# Minibinder design against a Planctomycetota DDT domain-containing protein

Target sequence: MSSEPSIYEIAQQTRYPVDAFIFIQRGLDFTVRRIHGDVPKDLDPEDDSTNRHVSGQELCEGLREFAISQYGLMARTVLRRFKIYATEDFGHLVFAMVDAGAMRKTEEDSIADFVDVYDFSDAFGSELQLSQ

Starting minibinder: DLEELLEEMEANGEHFFNSFMALLLRYRDDPEVFRRVLEFFMSYLKENMGFTDEELEEAEEEIREILRNQ

Folding the sequences together gives this model.
Amino acid sequence: MSSEPSIYEIAQQTRYPVDAFIFIQRGLDFTVRRIHGDVPKDLDPEDDSTNRHVSGQELCEGLREFAISQYGLMARTVLRRFKIYATEDFGHLVFAMVDAGAMRKTEEDSIADFVDVYDFSDAFGSELQLSQ
Amino acid sequence: DLEELLEEMEANGEHFFNSFMALLLRYRDDPEVFRRVLEFFMSYLKENMGFTDEELEEAEEEIREILRNQ
């Protein structure tokens, strides 16, 4: 059928649930929009990922912001349900999609860019407050 | 009506999690209301996010710890 595997097929080859991959896809879109702006014109979809690249560290920071926007004070709890315990897990999810052909990367992109970008206890911990 | 409020919050989406946390915090000295809000939230996590019973027990402990830090 399709030459590209579905996200469900990709997840079946990993220890991560489908929801983890959906989270990464949504968070990547959020991050790209935060760094490069919205896509307001008829942009070629095939050029979009090349012209709107974000680094692994930029993605990790954007995923933190996205998780907080979606899950608030429970962001860490929800990410744990997705089997995401550290920033390196974001890298594993990204590269699983790259390896399956569902996402592109530059030659300079590496899993190492995702290691220890921040500590989840700090990023999602006691510093978060209800904003009322 | 509390149940109507909880259902409307669930439909609201983006601030859903923090809205529930704020209700739990507001009613932490009212065990009846607190329990009803918590049970609704646990049901949401189970039914909509696939939490297992073990994961729900862990989430409840984390919610209580979060509330203590507020």

All structures and binding effects here are computational predictions, not measurements.

## 1. Asn18Asp/Phe51His/Glu62Ile

Binder Asn18 lay against target Gly72 and Leu130 and hydrogen-bonded to the Leu73 backbone. Binder Phe51 rested on target Arg81, while binder Glu62 hydrogen-bonded to target Thr77 and paired with Arg80. The mutant was predicted to bind far worse than the starting design. It could not be placed reliably. Losing the acid and the phenyl ring beside two arginines may have contributed.

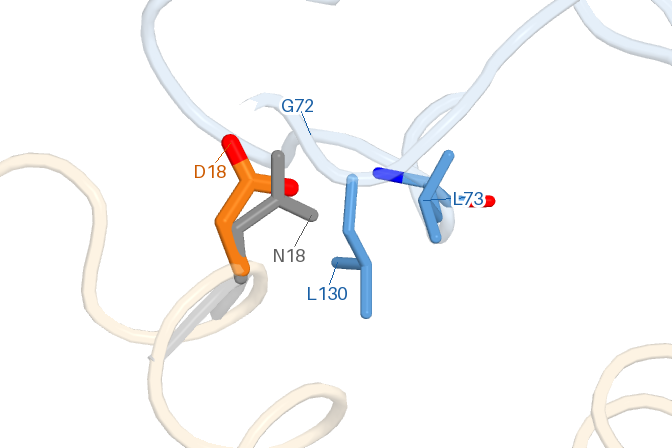
Asn18Asp overlaid on the earlier pose near target Gly72, Leu73 and Leu130, with the old side chain gray, the new one orange and the target blue. Dashes in these pictures mark polar contacts in a single prediction; a bond that most other predictions lack is treated as absent in the text.

## 2. Phe17Val/Phe51Asn/Ile63Thr

Binder Phe17 covered target Tyr71, Met74 and Val78, binder Ile63 met target Met74, and binder Phe51 met target Arg81. The mutant's complex was predicted to be much looser. No dependable pose emerged, perhaps because all three replacements removed nonpolar surface.

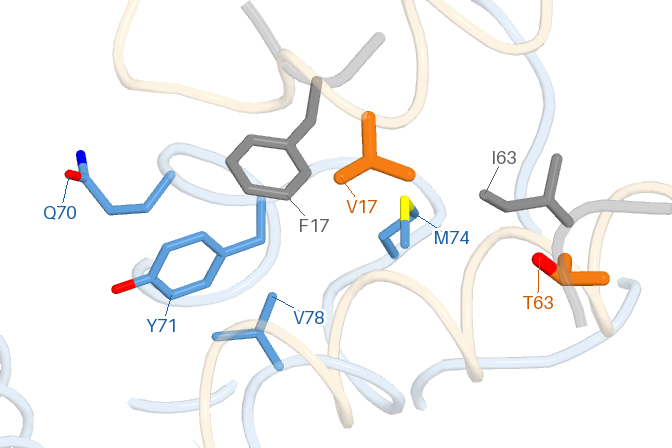
Phe17Val and Ile63Thr overlaid on the earlier pose near target Tyr71, Met74 and Val78.

## 3. Glu14Gln/Met21Trp/Gln70Ser

Binder Glu14 had no lasting target contact, binder Met21 leaned on target Met74, and binder Gln70 hydrogen-bonded to the target's Leu130 backbone. The model flagged a large affinity loss. Placement was uncertain, but a rigid indole may have crowded the space that flexible methionine filled.

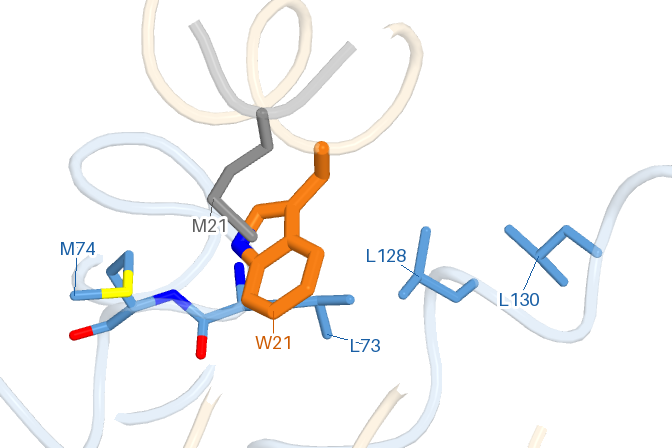
Met21Trp near target Leu73, Met74, Leu128 and Leu130.

## 4. Leu45Ser/Glu62His/Asn69Gln

Binder Leu45 and Asn69 grazed target Met74 and Gln129, respectively, and binder Glu62 engaged target Thr77 and Arg80. Predicted binding was sharply reduced. The binding mode was unresolved. Histidine could not supply the negative charge for Arg80, and serine may have weakened packing around binder helix 3.

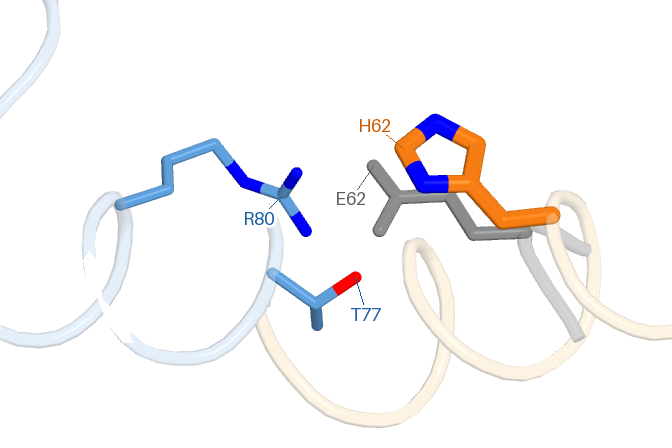
Glu62His overlaid on the earlier pose near target Thr77 and Arg80.

## 5. Ala22Lys/Glu55Gly/Glu62Asp

Binder Ala22 just reached target Leu130, while binder Glu55 and Glu62 formed salt bridges with target Arg81 and Arg80, respectively. The predicted advantage went to the mutant by a wide margin, and it became the best design so far.

Binder Lys22 lay along target Leu130 and hydrogen-bonded to the Ser131 backbone, and binder Met21 also gained contact with Leu130. Binder Asp62 kept the bonds to target Thr77 and Arg80, while Gly55 gave up Arg81. Better coverage of the target's C-terminal loop may have helped, though no mutation was tested alone.

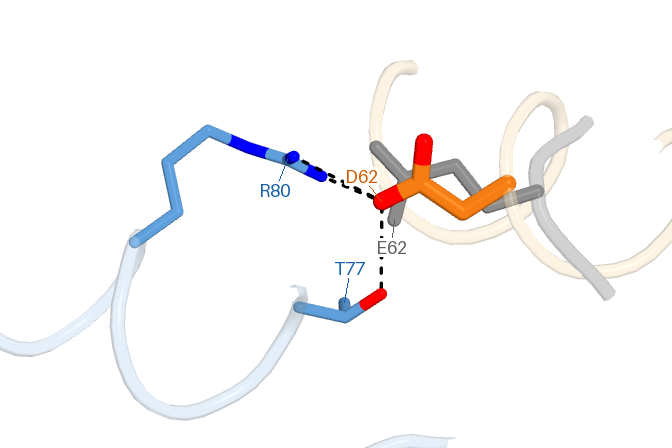
Glu62Asp beside target Thr77 and Arg80.

## 6. Lys22Leu/Leu45Trp/Gln70Phe

Binder Lys22 and Gln70 both touched target Leu130 and hydrogen-bonded to that loop's backbone, and binder Leu45 brushed target Met74. Judged against the best design so far, the mutant had greatly diminished predicted binding. The model settled on no pose. Leucine and phenylalanine lack hydrogen-bonding side chains, and tryptophan may have been too bulky.

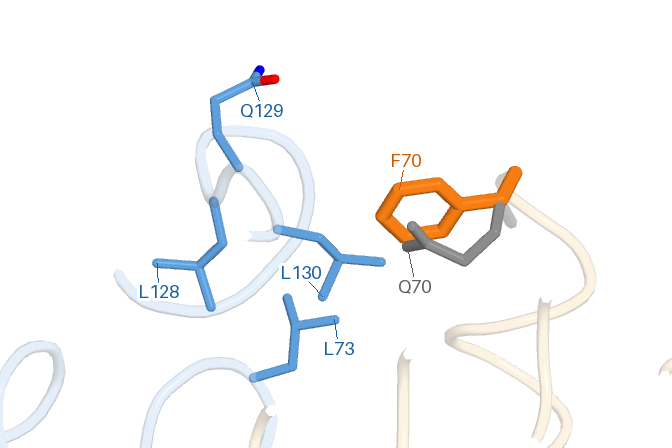
Gln70Phe near target Leu73, Leu128, Gln129 and Leu130.

## 7. Asn12Lys/Arg36Gln/Glu61Ala

None of these binder residues had a persistent target contact. The mutant was predicted to bind about equally and was not kept. The replacements also stayed off the interface, which probably explained the tie.

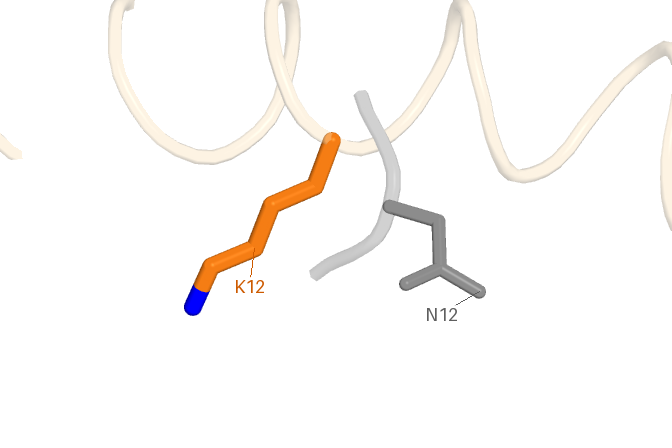
Asn12Lys with the old binder overlaid on the new pose and no target residue nearby.

## 8. Leu45Ala/Phe51Thr/Glu58His

Binder Leu45 skimmed target Met74, binder Phe51 rested on target Thr77 and Arg81, and binder Glu58 paired with target Arg80. The complex was expected to be far looser. Its geometry was uncertain, but shrinking two hydrophobic residues while removing an acid could have undermined this side of the interface.

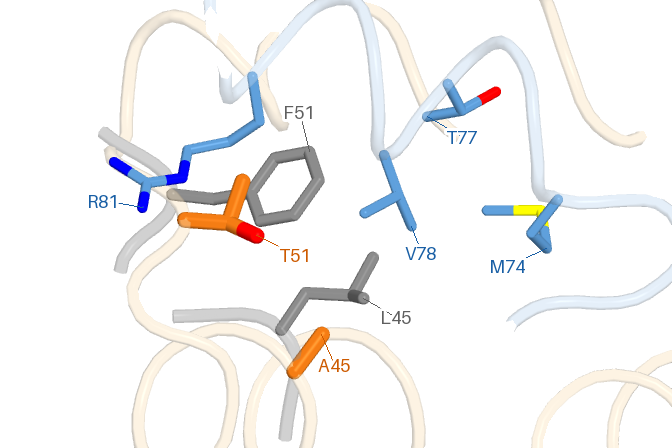
Phe51Thr and Leu45Ala overlaid on the earlier pose near target Met74, Thr77, Val78 and Arg81.

## 9. Phe20Met/Glu32Ala/Glu39Asp

These binder residues, in helices 2 and 3, made no regular contact with the target. The model flagged an affinity gain, and all three mutations were carried forward. The new side chains made no lasting target contacts either, so the contacts did not explain the gain.

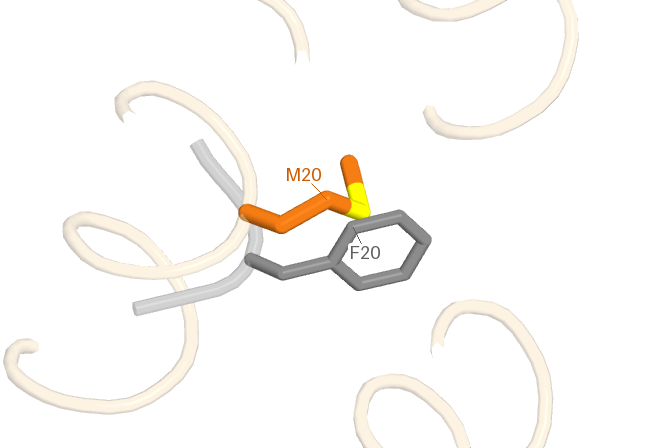
Phe20Met with no target residue nearby.

## 10. Leu6Met/Ser19Asp/Ser43Ala

All three binder residues lacked stable target contacts. Predicted binding was essentially unchanged, and the mutant was set aside. Its substitutions remained clear of the target and were apparently tolerated by the fold.

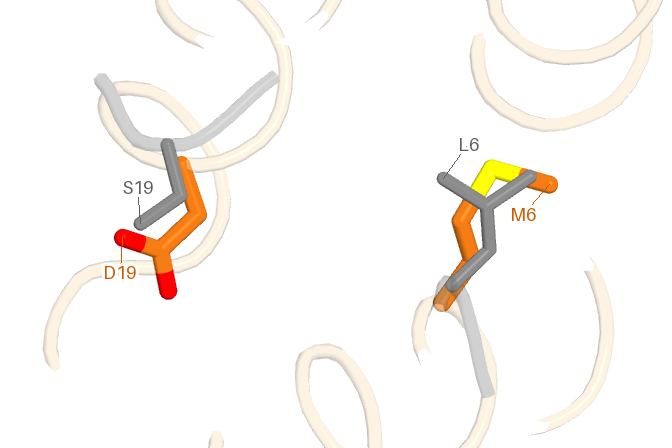
Leu6Met and Ser19Asp with no target residue nearby.

## 11. Phe17Val/Ala59Trp/Asp62Gln

Binder Phe17 spanned target Tyr71, Met74 and Val78, binder Ala59 sat lightly against target Met74, Thr77 and Arg80, and binder Asp62 bonded to the last two. The prediction strongly favored the best design so far.

Binder Val17 lost target Val78, and Gln62 touched Thr77 without either polar bond. Binder Trp59 contacted target Met74, Thr77, Val78 and Arg81, but the pose shifted and binder Lys22 left the C-terminal loop. The indole may have wedged the binder out of position.

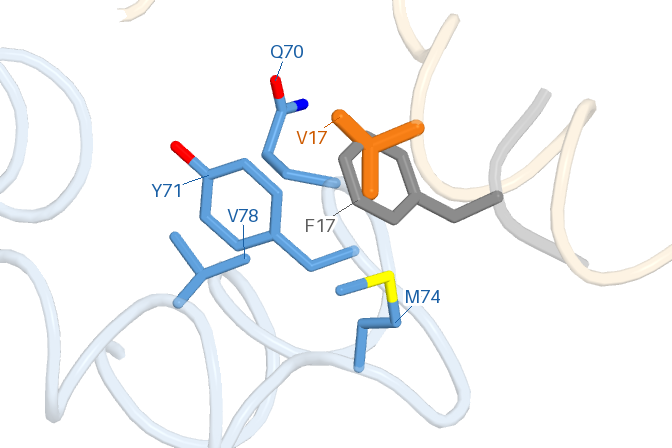
Phe17Val near target Tyr71, Met74 and Val78.

## 12. Phe17His/Ile63Met/Asn69Ser

Binder Phe17 and Ile63 shared target Met74, with Phe17 also reaching Tyr71 and Val78. Binder Asn69 had no lasting contact. The mutant showed diminished predicted binding.

Binder Met63 kept target Met74, but His17 lost Val78, and binder Lys22 lost its hydrogen bond. A smaller, polar ring probably suited this hydrophobic patch less well.

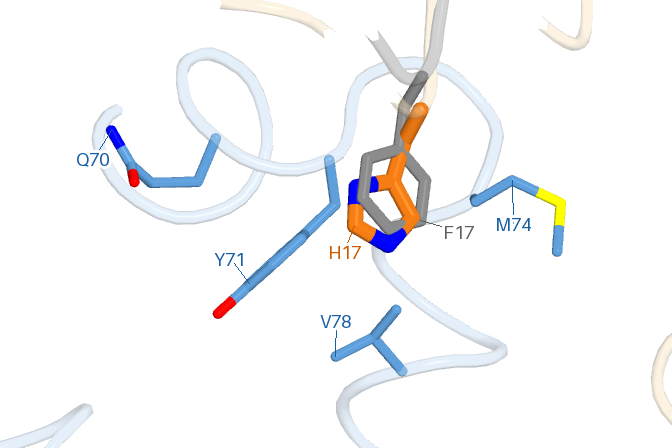
Phe17His near target Tyr71, Met74 and Val78.

## 13. Met49Phe/Phe51His/Glu58Ile

Binder Met49 lay on target Tyr71 and Val78, its backbone bonded to Arg81. Binder Phe51 touched target Thr77 and Arg81, and binder Glu58 paired with target Arg80. The mutant was predicted to bind much worse.

Binder Phe49 kept those contacts and added target Phe82, but His51 lost Thr77 and Ile58 lost the salt bridge. Every mutant replacing Phe51 fared far worse, suggesting that its ring mattered, although other mutations always accompanied the change.

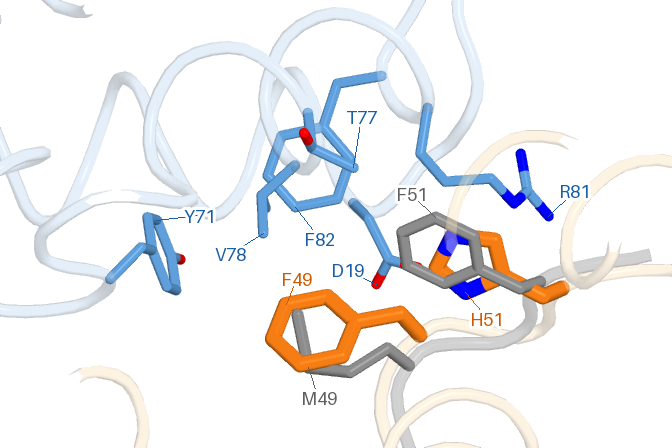
Met49Phe and Phe51His near target Tyr71, Thr77, Val78, Arg81 and Phe82.

## 14. Phe41Thr/Ala59Glu/Gln70Trp

Binder Phe41 pressed on target Met74. Binder Ala59 grazed target Met74, Thr77 and Arg80, and binder Gln70 now only brushed target Leu73 and Leu128 to Leu130. The modelled complex was far looser. No trustworthy pose was found, possibly because removing a ring and adding a charge disrupted the hydrophobic surroundings of Met74.

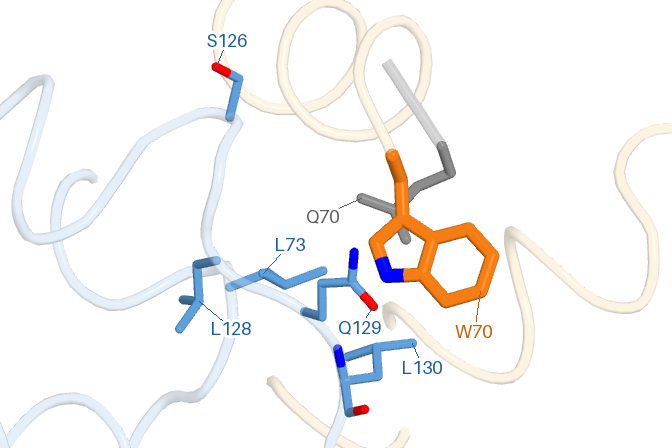
Gln70Trp near target Leu73, Leu128, Gln129 and Leu130.

## 15. Asn18Phe/Glu58Gln/Gln70Trp

Binder Asn18 now only skimmed target Gly72, Leu73 and Leu130. Binder Glu58 paired with target Arg80, and binder Gln70 lightly touched target Leu73 and the C-terminal loop. The model indicated little change in affinity, and the mutant was not adopted.

Binder Phe18 settled on target Ser69, Gly72 and Ser131, and binder Trp70 on target Leu73, Gln129 and Leu130, while Gln58 lost the salt bridge. These effects may have cancelled. Trp70 was tolerated here, pointing toward the other two mutations in mutant 14.

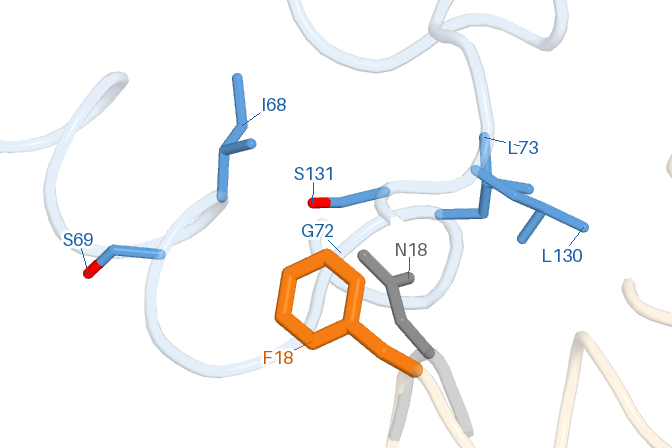
Asn18Phe near target Ser69, Gly72, Leu73, Leu130 and Ser131.

## 16. Asn18Ile/Ser19Asp/Asn69Ala

Binder Asn18 made glancing contact around target Gly72, while binder Ser19 and Asn69 had no consistent partners. Predicted binding stayed about the same, and the mutant was not kept.

Binder Ile18 rested on target Gly72. Binder Lys22 lost its hydrogen bond and binder Met49 lost target Val78, so neither contact appeared essential.

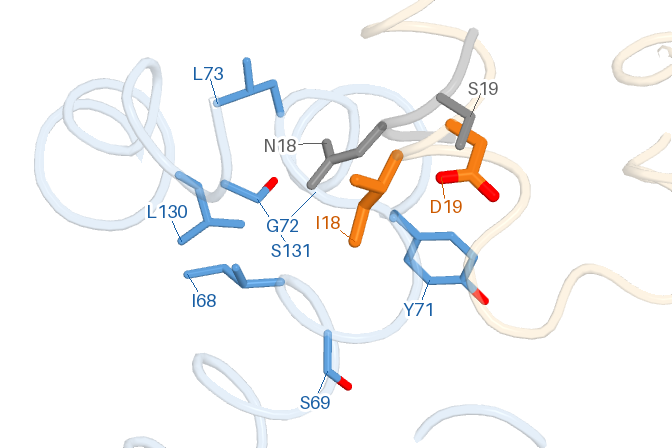
Asn18Ile and Ser19Asp near target Tyr71, Gly72, Leu73 and Leu130.

## 17. Asn18Met/Lys22Ser/Asp62Thr

Binder Asn18 brushed the target's Gly72 loop, binder Lys22 held target Leu130 and Ser131, and binder Asp62 bonded to target Thr77 and Arg80. The predicted advantage stayed with the best design so far.

Binder Met18 just reached target Gly72, Ser22 lost the C-terminal loop, and Thr62 kept only faint contacts. Weakening two anchors probably outweighed a new contact between binder Met49 and target Phe82.

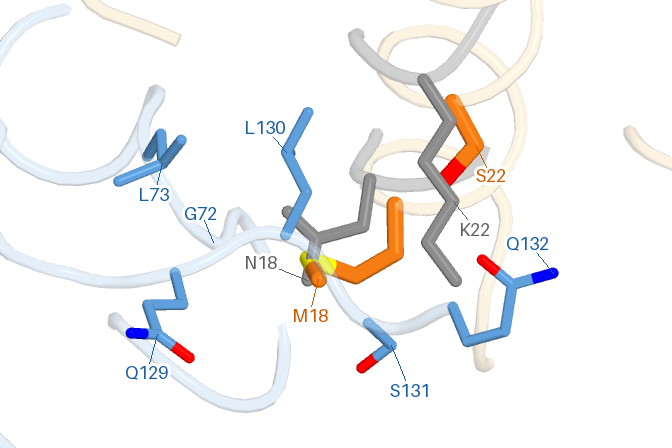
Asn18Met and Lys22Ser near target Gly72, Leu73, Leu130 and Ser131.

## The final design

Mutant 9 was the best overall, combining Ala22Lys/Glu55Gly/Glu62Asp with Phe20Met/Glu32Ala/Glu39Asp. It had a confidently modelled interface and was predicted to bind far better than the start.

Final sequence: DLEELLEEMEANGEHFFNSMMKLLLRYRDDPAVFRRVLDFFMSYLKENMGFTDEGLEEAEEDIREILRNQ

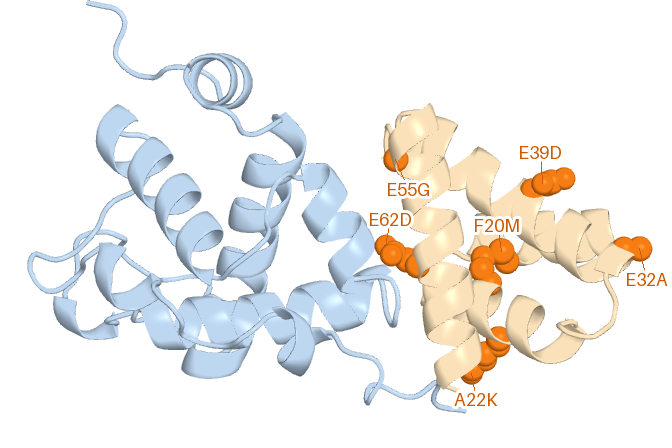
The final complex, with the target pale blue, the binder pale orange and side chains that differ from the start as orange spheres.

## What the target wants

The predictions favored a hydrophobic cover over target Tyr71, Leu73, Met74 and Val78, supplied by binder Phe17, Met21, Phe41, Met49, Ile63 and Ile66. Target Arg81 was met by the ring of binder Phe51 and the backbone of Met49 and Gly50. Target Arg80 was paired with acids at binder positions 58 and 62, and every mutant without an acid at 62 fared worse. At target Leu130, the favored design placed the long aliphatic side chains of binder Lys22 and Leu25.

Because mutations came in groups, individual preferences remained inferences. The predictions argued against smaller or polar residues at binder positions 17, 41 and 51, bulk at 21, bulk or charge at 59, and replacing Leu45. They allowed more freedom at 18, 70 and several positions away from the interface.